# An antibody Fv against a Methylobacterium HPt domain

The starting design is an antibody Fv that rests against the helices of an HPt domain-containing protein from Methylobacterium. Structures and binding effects throughout are computed, not measured.

Target: MVQDAPDRPAPPVYDSRTLEELEGIFGRTRLMDLLDRLKTEIGERLQAPVAERAALGQDAHTLLSVSGSLGFLDLSSRCSEVERACLQGADLTAPLAAARKSAATAVAAIRALQDRT

Starting design: VH: QVQLVQSGAEVKKPGASVKVSCKASGYISKNVYISWVRQAPGQGIEWMGWIKLYRGTTNYAQKVQGRVTMTTDRSTSTAYMDLRSLRSDDTAVYYCARERIELGKRGGFYPVIDVWGQGTTVTVSS VL: DVVMTQSPLSLPVTLGQPASISCRSSQSLLNSFGINGLNWFQQRPGQSPRRLIYKASSRASGVPDRFSGSGSGTDFTLKISRVEAEDVGFYYCMQVLQLPYTFGGGTKVEIK

Predicted complex (target, then binder):
């Protein structure tokens, strides 16, 4: 008799193992500064009104790298989708909405992480 | 282009304090740290700590913990290093250096120390 | 603290000939992203340090291509392919993987 596989938990907003590793390398103070950097990058590159596709594509590329390096893998993935849509000339409505939703969740998580310190 | 200009040489007696300034000119992002190092005559280089220029948060090396205070003045883009209870072995050239945390093209953060001040000689003698 | 060991301490060289400086760390400087936190600095007589190499092998802007860095983990090398008179001075490796940042003891390069 084969048991059903257990339900997988929903992906976390961030990978805590990544943040623990970065804390070990840079220390807690510098990790909090890097998290502030991600919040700033979100505000400047994603939440502002879209002026041009080429600029948005470049901003999405920067955001996917910053968020991915901090373990915010869902946000990184959504920013990759925005970049791809910009490069392909595709409709931006759904990818941008998804990235902005993931970003809002990421900002809330960052604030919670910073409050625990 | 960024330049770091430090205050002039100081001669102090043991037990006194010294405050060295480091003024940054040119474009300064809010992600800049100022690291402080010193180099005693004929000796290697010792890191003393850093201060985040925009926010004023600090990290001090254990060796100088308790005797050093680093501060900033954002209005003038100036960092300060105040070393108290001076001893003769604090005689050194003190440097400030710009430090940034950069992101690699394939991801990953790393610190970069790229611009150095001209140095400030502090002599401690009785 | 990460201990950084440089060799040689003194390196007399003939103009136009290659020079090689070794730096060894007490632990790996390779972070989880595959980046080595190792810098090389030049300090000419009476001057402040100048960055030559970062991330073990990346040349800083304005540094001549006769300077190169190599190595990973615990063993690193700075090479000068053809030494010029202006290359006289001290050379230091510096680890920036973790605080406190630490430096090698330095290598004095001089013309024989």
């Amino acid at each position: 008799m084969v048991q059903d596989a257990p339900d997988r938990p929903a992906p976390p907003v961030y990978d805590s193992r990544t943040l623990e590793e970065l804390e070990g390398i840079f220390g807690r103070t510098r990790l909090m500064d890097l998290l502030d950097r991600l919040k700033t990058e979100i505000g400047e590159r994603l939440q502002a009104p879209v002026a041009e596709r080429a600029a948005l594509g470049q901003d999405a590329h920067t955001l996917l790298s910053v968020s991915g390096s901090l373990g915010f893998l869902d946000l990184s993935s959504r920013c990759s989708e925005v970049e791809r849509a910009c490069l392909q000339g595709a409709d931006l409505t759904a990818p941008l909405a998804a990235a902005r939703k993931s970003a809002a969740t990421a900002v809330a998580a960052i604030r919670a992480l910073q409050d625990r310190t | 282009q960024v330049q770091l200009v430090q205050s002039g040489a100081e001669v102090k007696k043991p037990g006194a304090s010294v405050k060295v300034s480091c003024k940054a000119s040119g474009y300064i992002s809010k992600n800049v740290y100022i690291s402080w190092v010193r180099q005693a005559p004929g000796q290697g280089i010792e890191w003393m700590g850093w201060i985040k220029l925009y926010r004023g948060t600090t990290n001090y090396a254990q060796k100088v913990q308790g005797r050093v205070t680093m501060t900033t003045d954002r209005s003038t883009s100036t960092a300060y290093m105040d070393l108290r209870s001076l001893r003769s072995d604090d005689t050194a050239v003190y440097y400030c250096a710009r430090e940034r945390i950069e992101l690699g093209k394939r991801g990953g953060f790393y610190p970069v120390i790229d611009v150095w001040g001209q140095g400030t000689t502090v002599t401690v003698s009785s | 603290d990460v201990v950084m060991t440089q060799s040689p301490l003194s390196l007399p060289v003939t103009l136009g000939q290659p020079a090689s400086i070794s730096c060894r760390s007490s632990q790996s400087l390779l972070n989880s992203f595959g980046i080595n936190g190792l810098n090389w600095f030049q300090q000419r007589p009476g001057q402040s340090p100048r960055r030559l190499i970062y991330k073990a092998s990346s040349r800083a802007s304005g540094v001549p291509d006769r300077f190169s860095g190599s190595g990973s983990g615990t063993d690193f090398t700075l090479k000068i392919s053809r030494v010029e008179a202006e290359d006289v001075g001290f050379y230091y490796c510096m680890q920036v993987l973790q605080l406190p940042y630490t430096f090698g003891g330095g290598t004095k390069v001089e013309i024989k």

Numbering runs sequentially along each chain, and binder residues are marked VH or VL.

VH Y33, W50, E99 and I101 surround target R30, joined by VL Y101, while VH K52 and R55 form salt bridges with target D33. CDR-H3 spreads over a largely nonpolar patch made of target F26, L34, V66 and L70, and CDR-L1 reaches target E21, L22 and S69. Each mutant is compared with the parent sequence, meaning the best design so far.

## CDR-H3 and CDR-H1 on the target helices

Problem: VH L103 packs against target S65 and V66. What does VH L103G do?

Solution: Predicted affinity falls sharply, and the mutant cannot be placed reliably on the target. Glycine removes the side chain and loosens the backbone, probably costing both packing and loop shape.

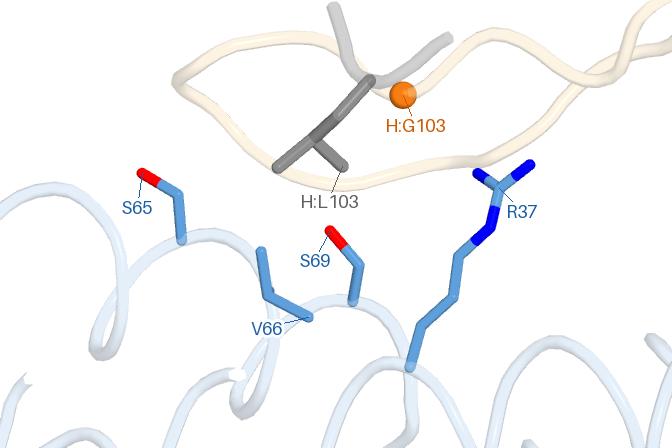
VH L103G beside target R37, S65, V66 and S69, with the old side chain in gray, the new in orange and the target in blue. The close-ups each come from a single predicted structure, whose polar contacts are dashed; the description keeps to bonds found in a majority of the models.

Problem: VH Y33 lies against target R30 and hydrogen-bonds to target D33. VH I101 touches target R30 and L34, with a backbone hydrogen bond to R37. How does VH Y33N with VH I101L fare?

Solution: The pair is predicted to be very harmful, leaving no dependable binding mode. Asparagine lacks tyrosine's ring and reach, and leucine branches differently from isoleucine, but this mutant cannot separate their effects.

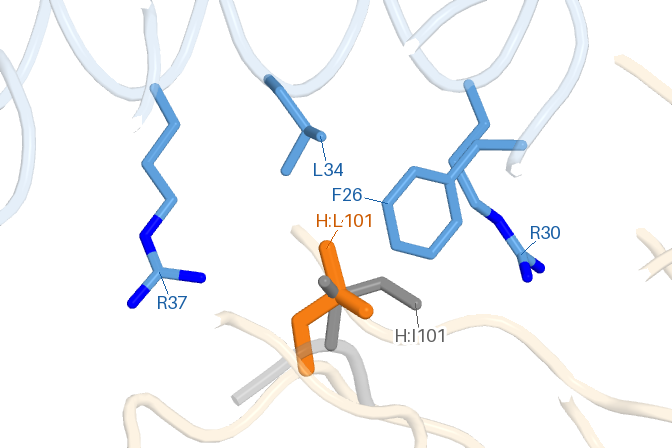
VH I101L overlaid on the parent's pose, with target F26, R30, L34 and R37.

Problem: VH Y33 contacts both a positive and a negative target residue, R30 and D33. What follows from VH Y33E?

Solution: Predicted affinity decreases. The glutamate forms a salt bridge with target R30 but sits close to target D33, and repulsion there likely outweighs the gain. The backbone bond from VH I101 to target R37 also disappears.

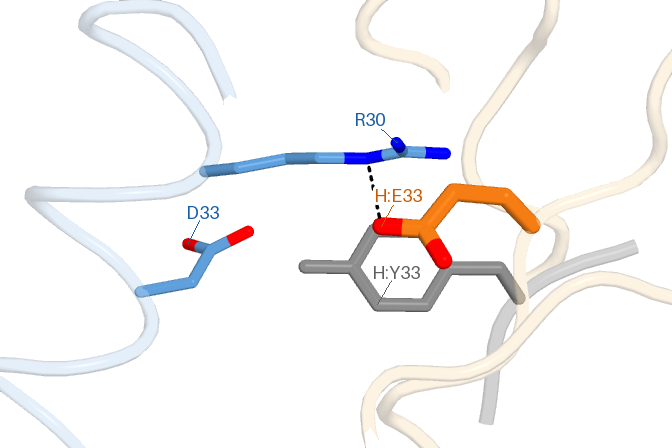
VH Y33E with target R30 and D33.

Problem: VH I101 rests on target R30 and L34, and VH L103 on target S65 and V66. What happens with VH I101L plus VH L103M?

Solution: Together they are predicted to weaken binding. VH L101 keeps that packing but lacks the backbone bond to target R37, while VH M103 retains only target V66. Both remain hydrophobic, so shape may be the issue, though neither can be blamed individually.

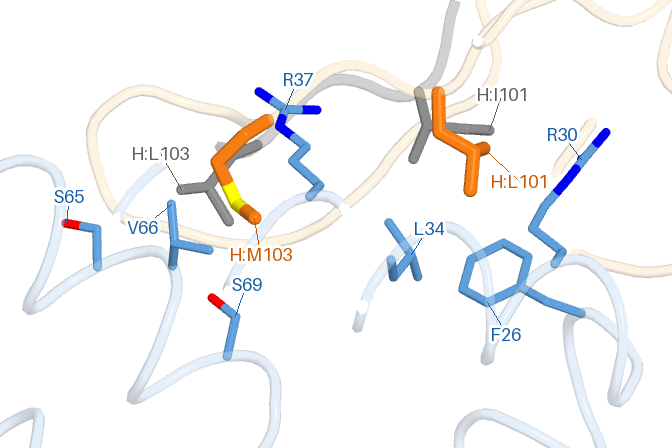
VH I101L and L103M with target F26, R30, L34, R37, S65, V66 and S69.

Problem: VH F109 nestles among target F26, L34, S69 and L70. What is the effect of VH F109T?

Solution: Predicted affinity drops steeply, and no trustworthy pose emerges. Threonine is probably too small and polar to cover this oily patch.

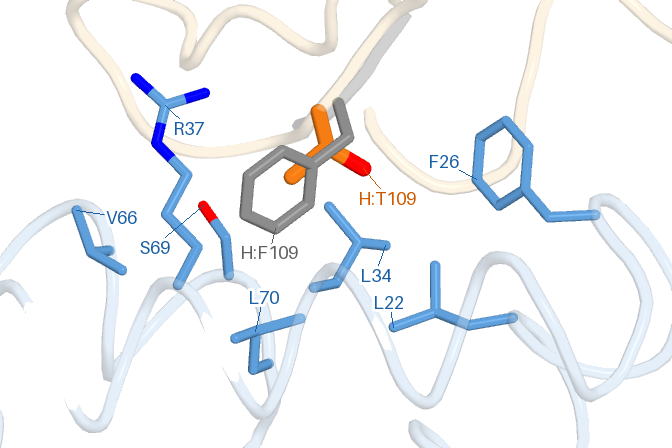
VH F109T with target L22, F26, L34, R37, V66, S69 and L70.

## The CDR1 loops

Problem: VL F33 leans on target L22 and S69. How does VL F33T compare?

Solution: It is predicted to be harmful. The threonine makes no lasting contact with the target, presumably because it cannot span the gap that the ring fills.

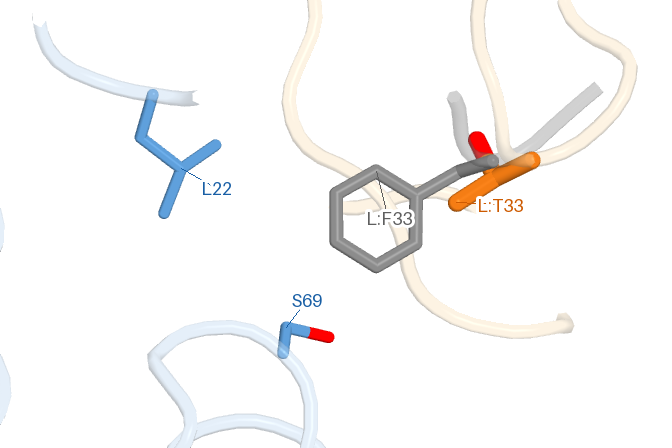
VL F33T with target L22 and S69.

Problem: VH K30 only grazes target T40, and VL I35 has no consistent target contact. What comes of VH K30H with VL I35L?

Solution: Predicted affinity falls. Neither new residue engages the target steadily, although VH E99 gains packing against target R30. These contacts do not explain the decline.

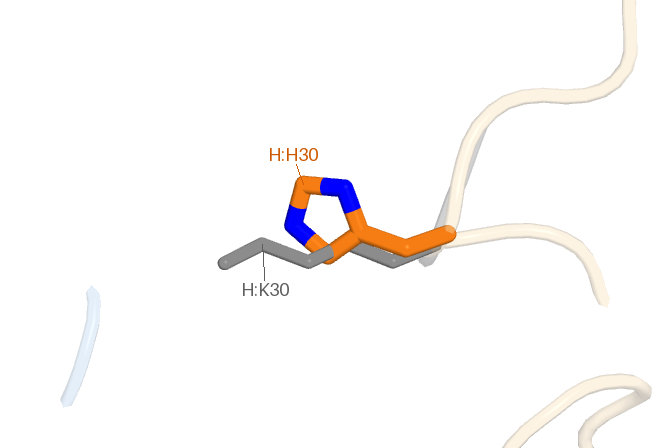
VH K30H with the parent overlaid on the mutant's pose and no target residue near enough to draw.

Problem: VH Y33 offers a ring to target R30 and a hydrogen bond to target D33. What does VH Y33H do?

Solution: The mutation is predicted to weaken binding greatly, and the model finds no convincing placement. Histidine is aromatic and can hydrogen-bond, but it may be too short to serve both target residues.

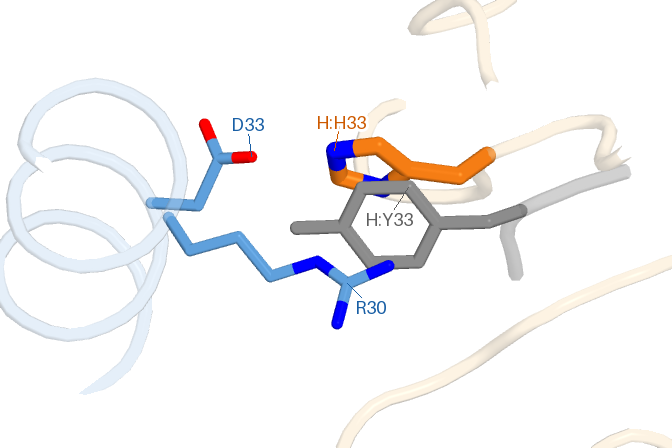
VH Y33H with target R30 and D33.

## Around target S69 and D33

Problem: VH L103 covers target S65 and V66, and the backbone of VH G108 hydrogen-bonds to target S69. How does VH L103I with VH G108A fare?

Solution: Predicted affinity decreases sharply, with the pose left uncertain. Isoleucine branches closer to the backbone, and alanine disfavors some turns open to glycine. Either or both could distort the loop.

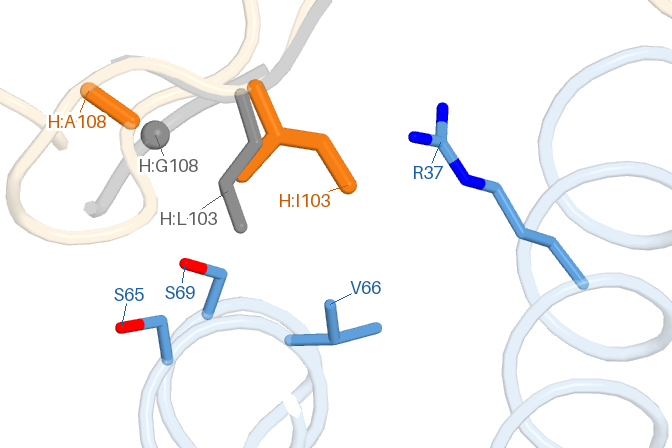
VH L103I and G108A with target R37, S65, V66 and S69.

Problem: VH F109 contacts target F26, L34, S69 and L70. What happens with VH F109I?

Solution: It is predicted to be harmless, with no clear gain, so the parent sequence stays. Isoleucine keeps target F26, S69 and L70 and trades L34 for L22. VH N31 and L103 pick up target R37, while VH L103 leaves target S65 and VH G108 loses its bond to target S69. Comparison with threonine suggests that nonpolar bulk matters more here than aromaticity.

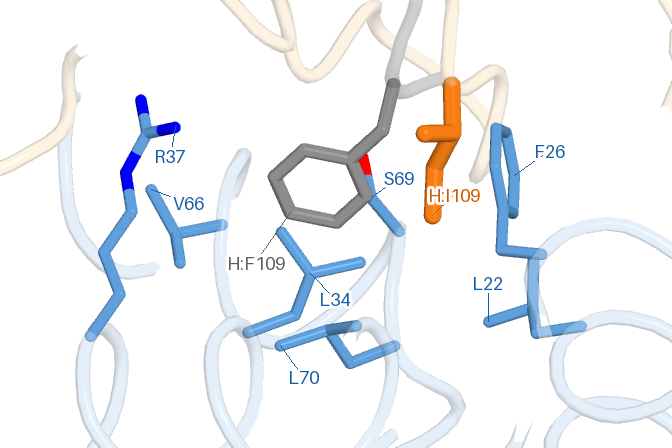
VH F109I with target L22, F26, L34, R37, V66, S69 and L70.

Problem: VH Y33 packs along target R30 while bonding to target D33. What follows from VH Y33F?

Solution: This is predicted to be very harmful, and no reliable pose remains. Only the hydroxyl is removed, which points to the hydrogen bond with target D33 as important. Histidine and glutamate presumably cannot reproduce that bond together with tyrosine's packing.

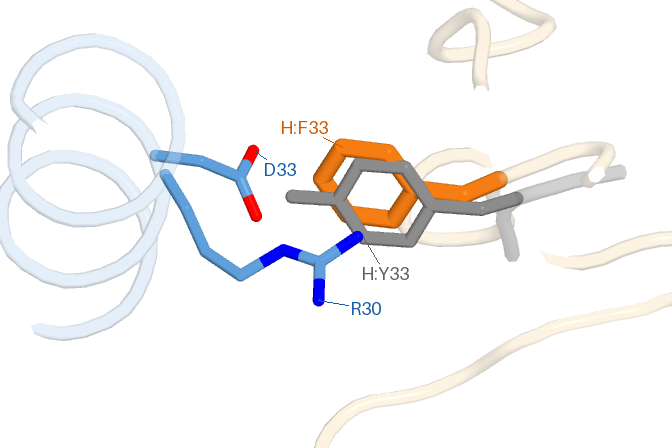
VH Y33F with target R30 and D33.

## The CDR3 loops near target F26 and R30

Problem: VL L99 has no persistent contact with the target. What is the effect of VL L99Y?

Solution: Predicted affinity rises, and this mutant becomes the parent sequence. The tyrosine packs against target F26 and hydrogen-bonds to both the F26 backbone and target R30. Its length and polar tip probably reach partners that leucine cannot.

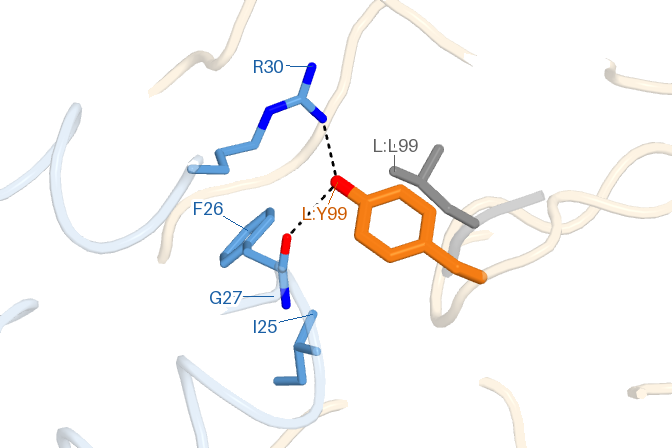
VL L99Y with target I25, F26, G27 and R30.

Problem: VH E99 forms a salt bridge with target R30, and VL V96 makes no steady contact. What comes of VH E99D with VL V96T?

Solution: The pair is predicted to strengthen binding greatly, and both mutations join VL L99Y in the parent sequence. VH D99 keeps the salt bridge and adds a backbone hydrogen bond with target R30, while VL T96 just brushes target I25.

Elsewhere, VH P111 gains packing on target I25, VL F33 on target T18, and VL S32 adds a backbone bond to target E21. The hydrogen bonds from VH I101 to target R37 and from VL Y101 to target R30 are lost. The shorter acid may let the Fv settle more snugly, but neither mutation is tested alone.

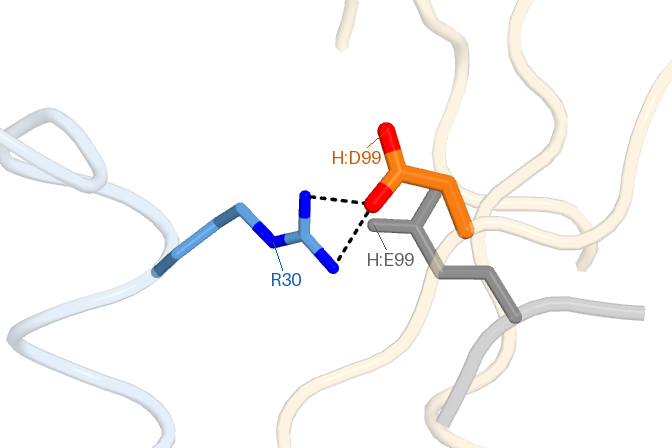
VH E99D with target R30.

Problem: VH P111 now sits against target I25 and F26. How does VH P111R compare?

Solution: Predicted affinity falls steeply, and the mutant has no well-defined pose. Arginine likely crowds a nonpolar contact, brings positive charge near target R30 and removes proline's restraint on the loop.

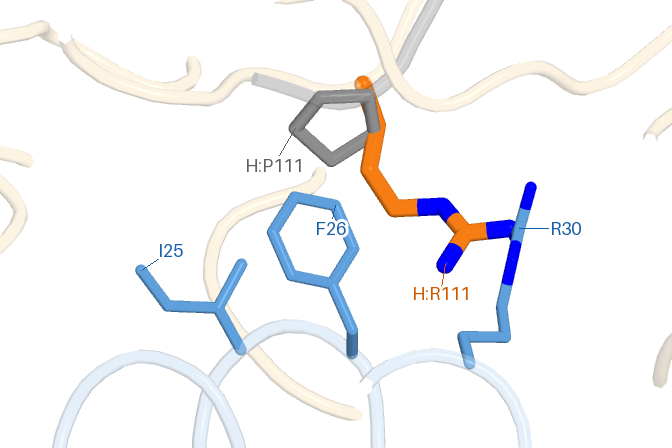
VH P111R overlaid on the parent's pose, with target I25, F26 and R30.

## What the target wants

The best design carries VH E99D, VL V96T and VL L99Y. Its modelled interface is confident, and its predicted affinity is far above that of the starting design.

Final design: VH: QVQLVQSGAEVKKPGASVKVSCKASGYISKNVYISWVRQAPGQGIEWMGWIKLYRGTTNYAQKVQGRVTMTTDRSTSTAYMDLRSLRSDDTAVYYCARDRIELGKRGGFYPVIDVWGQGTTVTVSS VL: DVVMTQSPLSLPVTLGQPASISCRSSQSLLNSFGINGLNWFQQRPGQSPRRLIYKASSRASGVPDRFSGSGSGTDFTLKISRVEAEDVGFYYCMQTLQYPYTFGGGTKVEIK

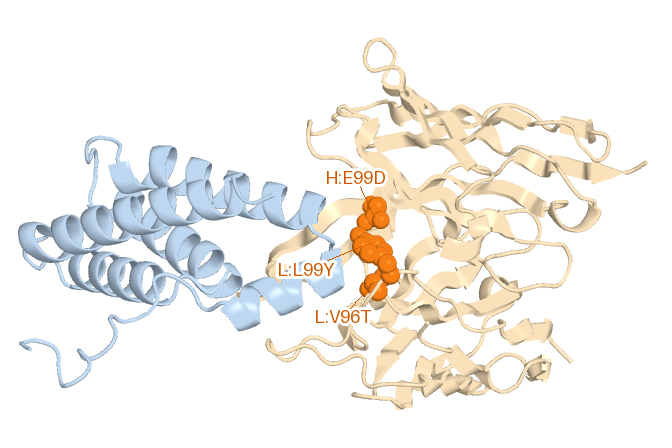
The whole final complex, with the target pale blue, the binder pale orange and the side chains that differ from the start as orange spheres.

Around target R30 and D33, the predictions favor tyrosine at VH 33, supplying both ring and hydroxyl, and an acid at VH 99, best seen as aspartate alongside VL T96. VH W50 and K52 add packing and a salt bridge, though neither is varied.

On the nonpolar patch, they favor keeping VH I101, L103 and P111, with phenylalanine or isoleucine at VH 109 and glycine at VH 108, although VH 101 and 108 are changed only in pairs. The light chain does best with phenylalanine at VL 33 and tyrosine at VL 99, where it meets both the side chain and backbone of target F26.

The predictions argue against an acid beside target D33, small or charged replacements on the nonpolar patch, and assuming that a similar side chain will fit equally well.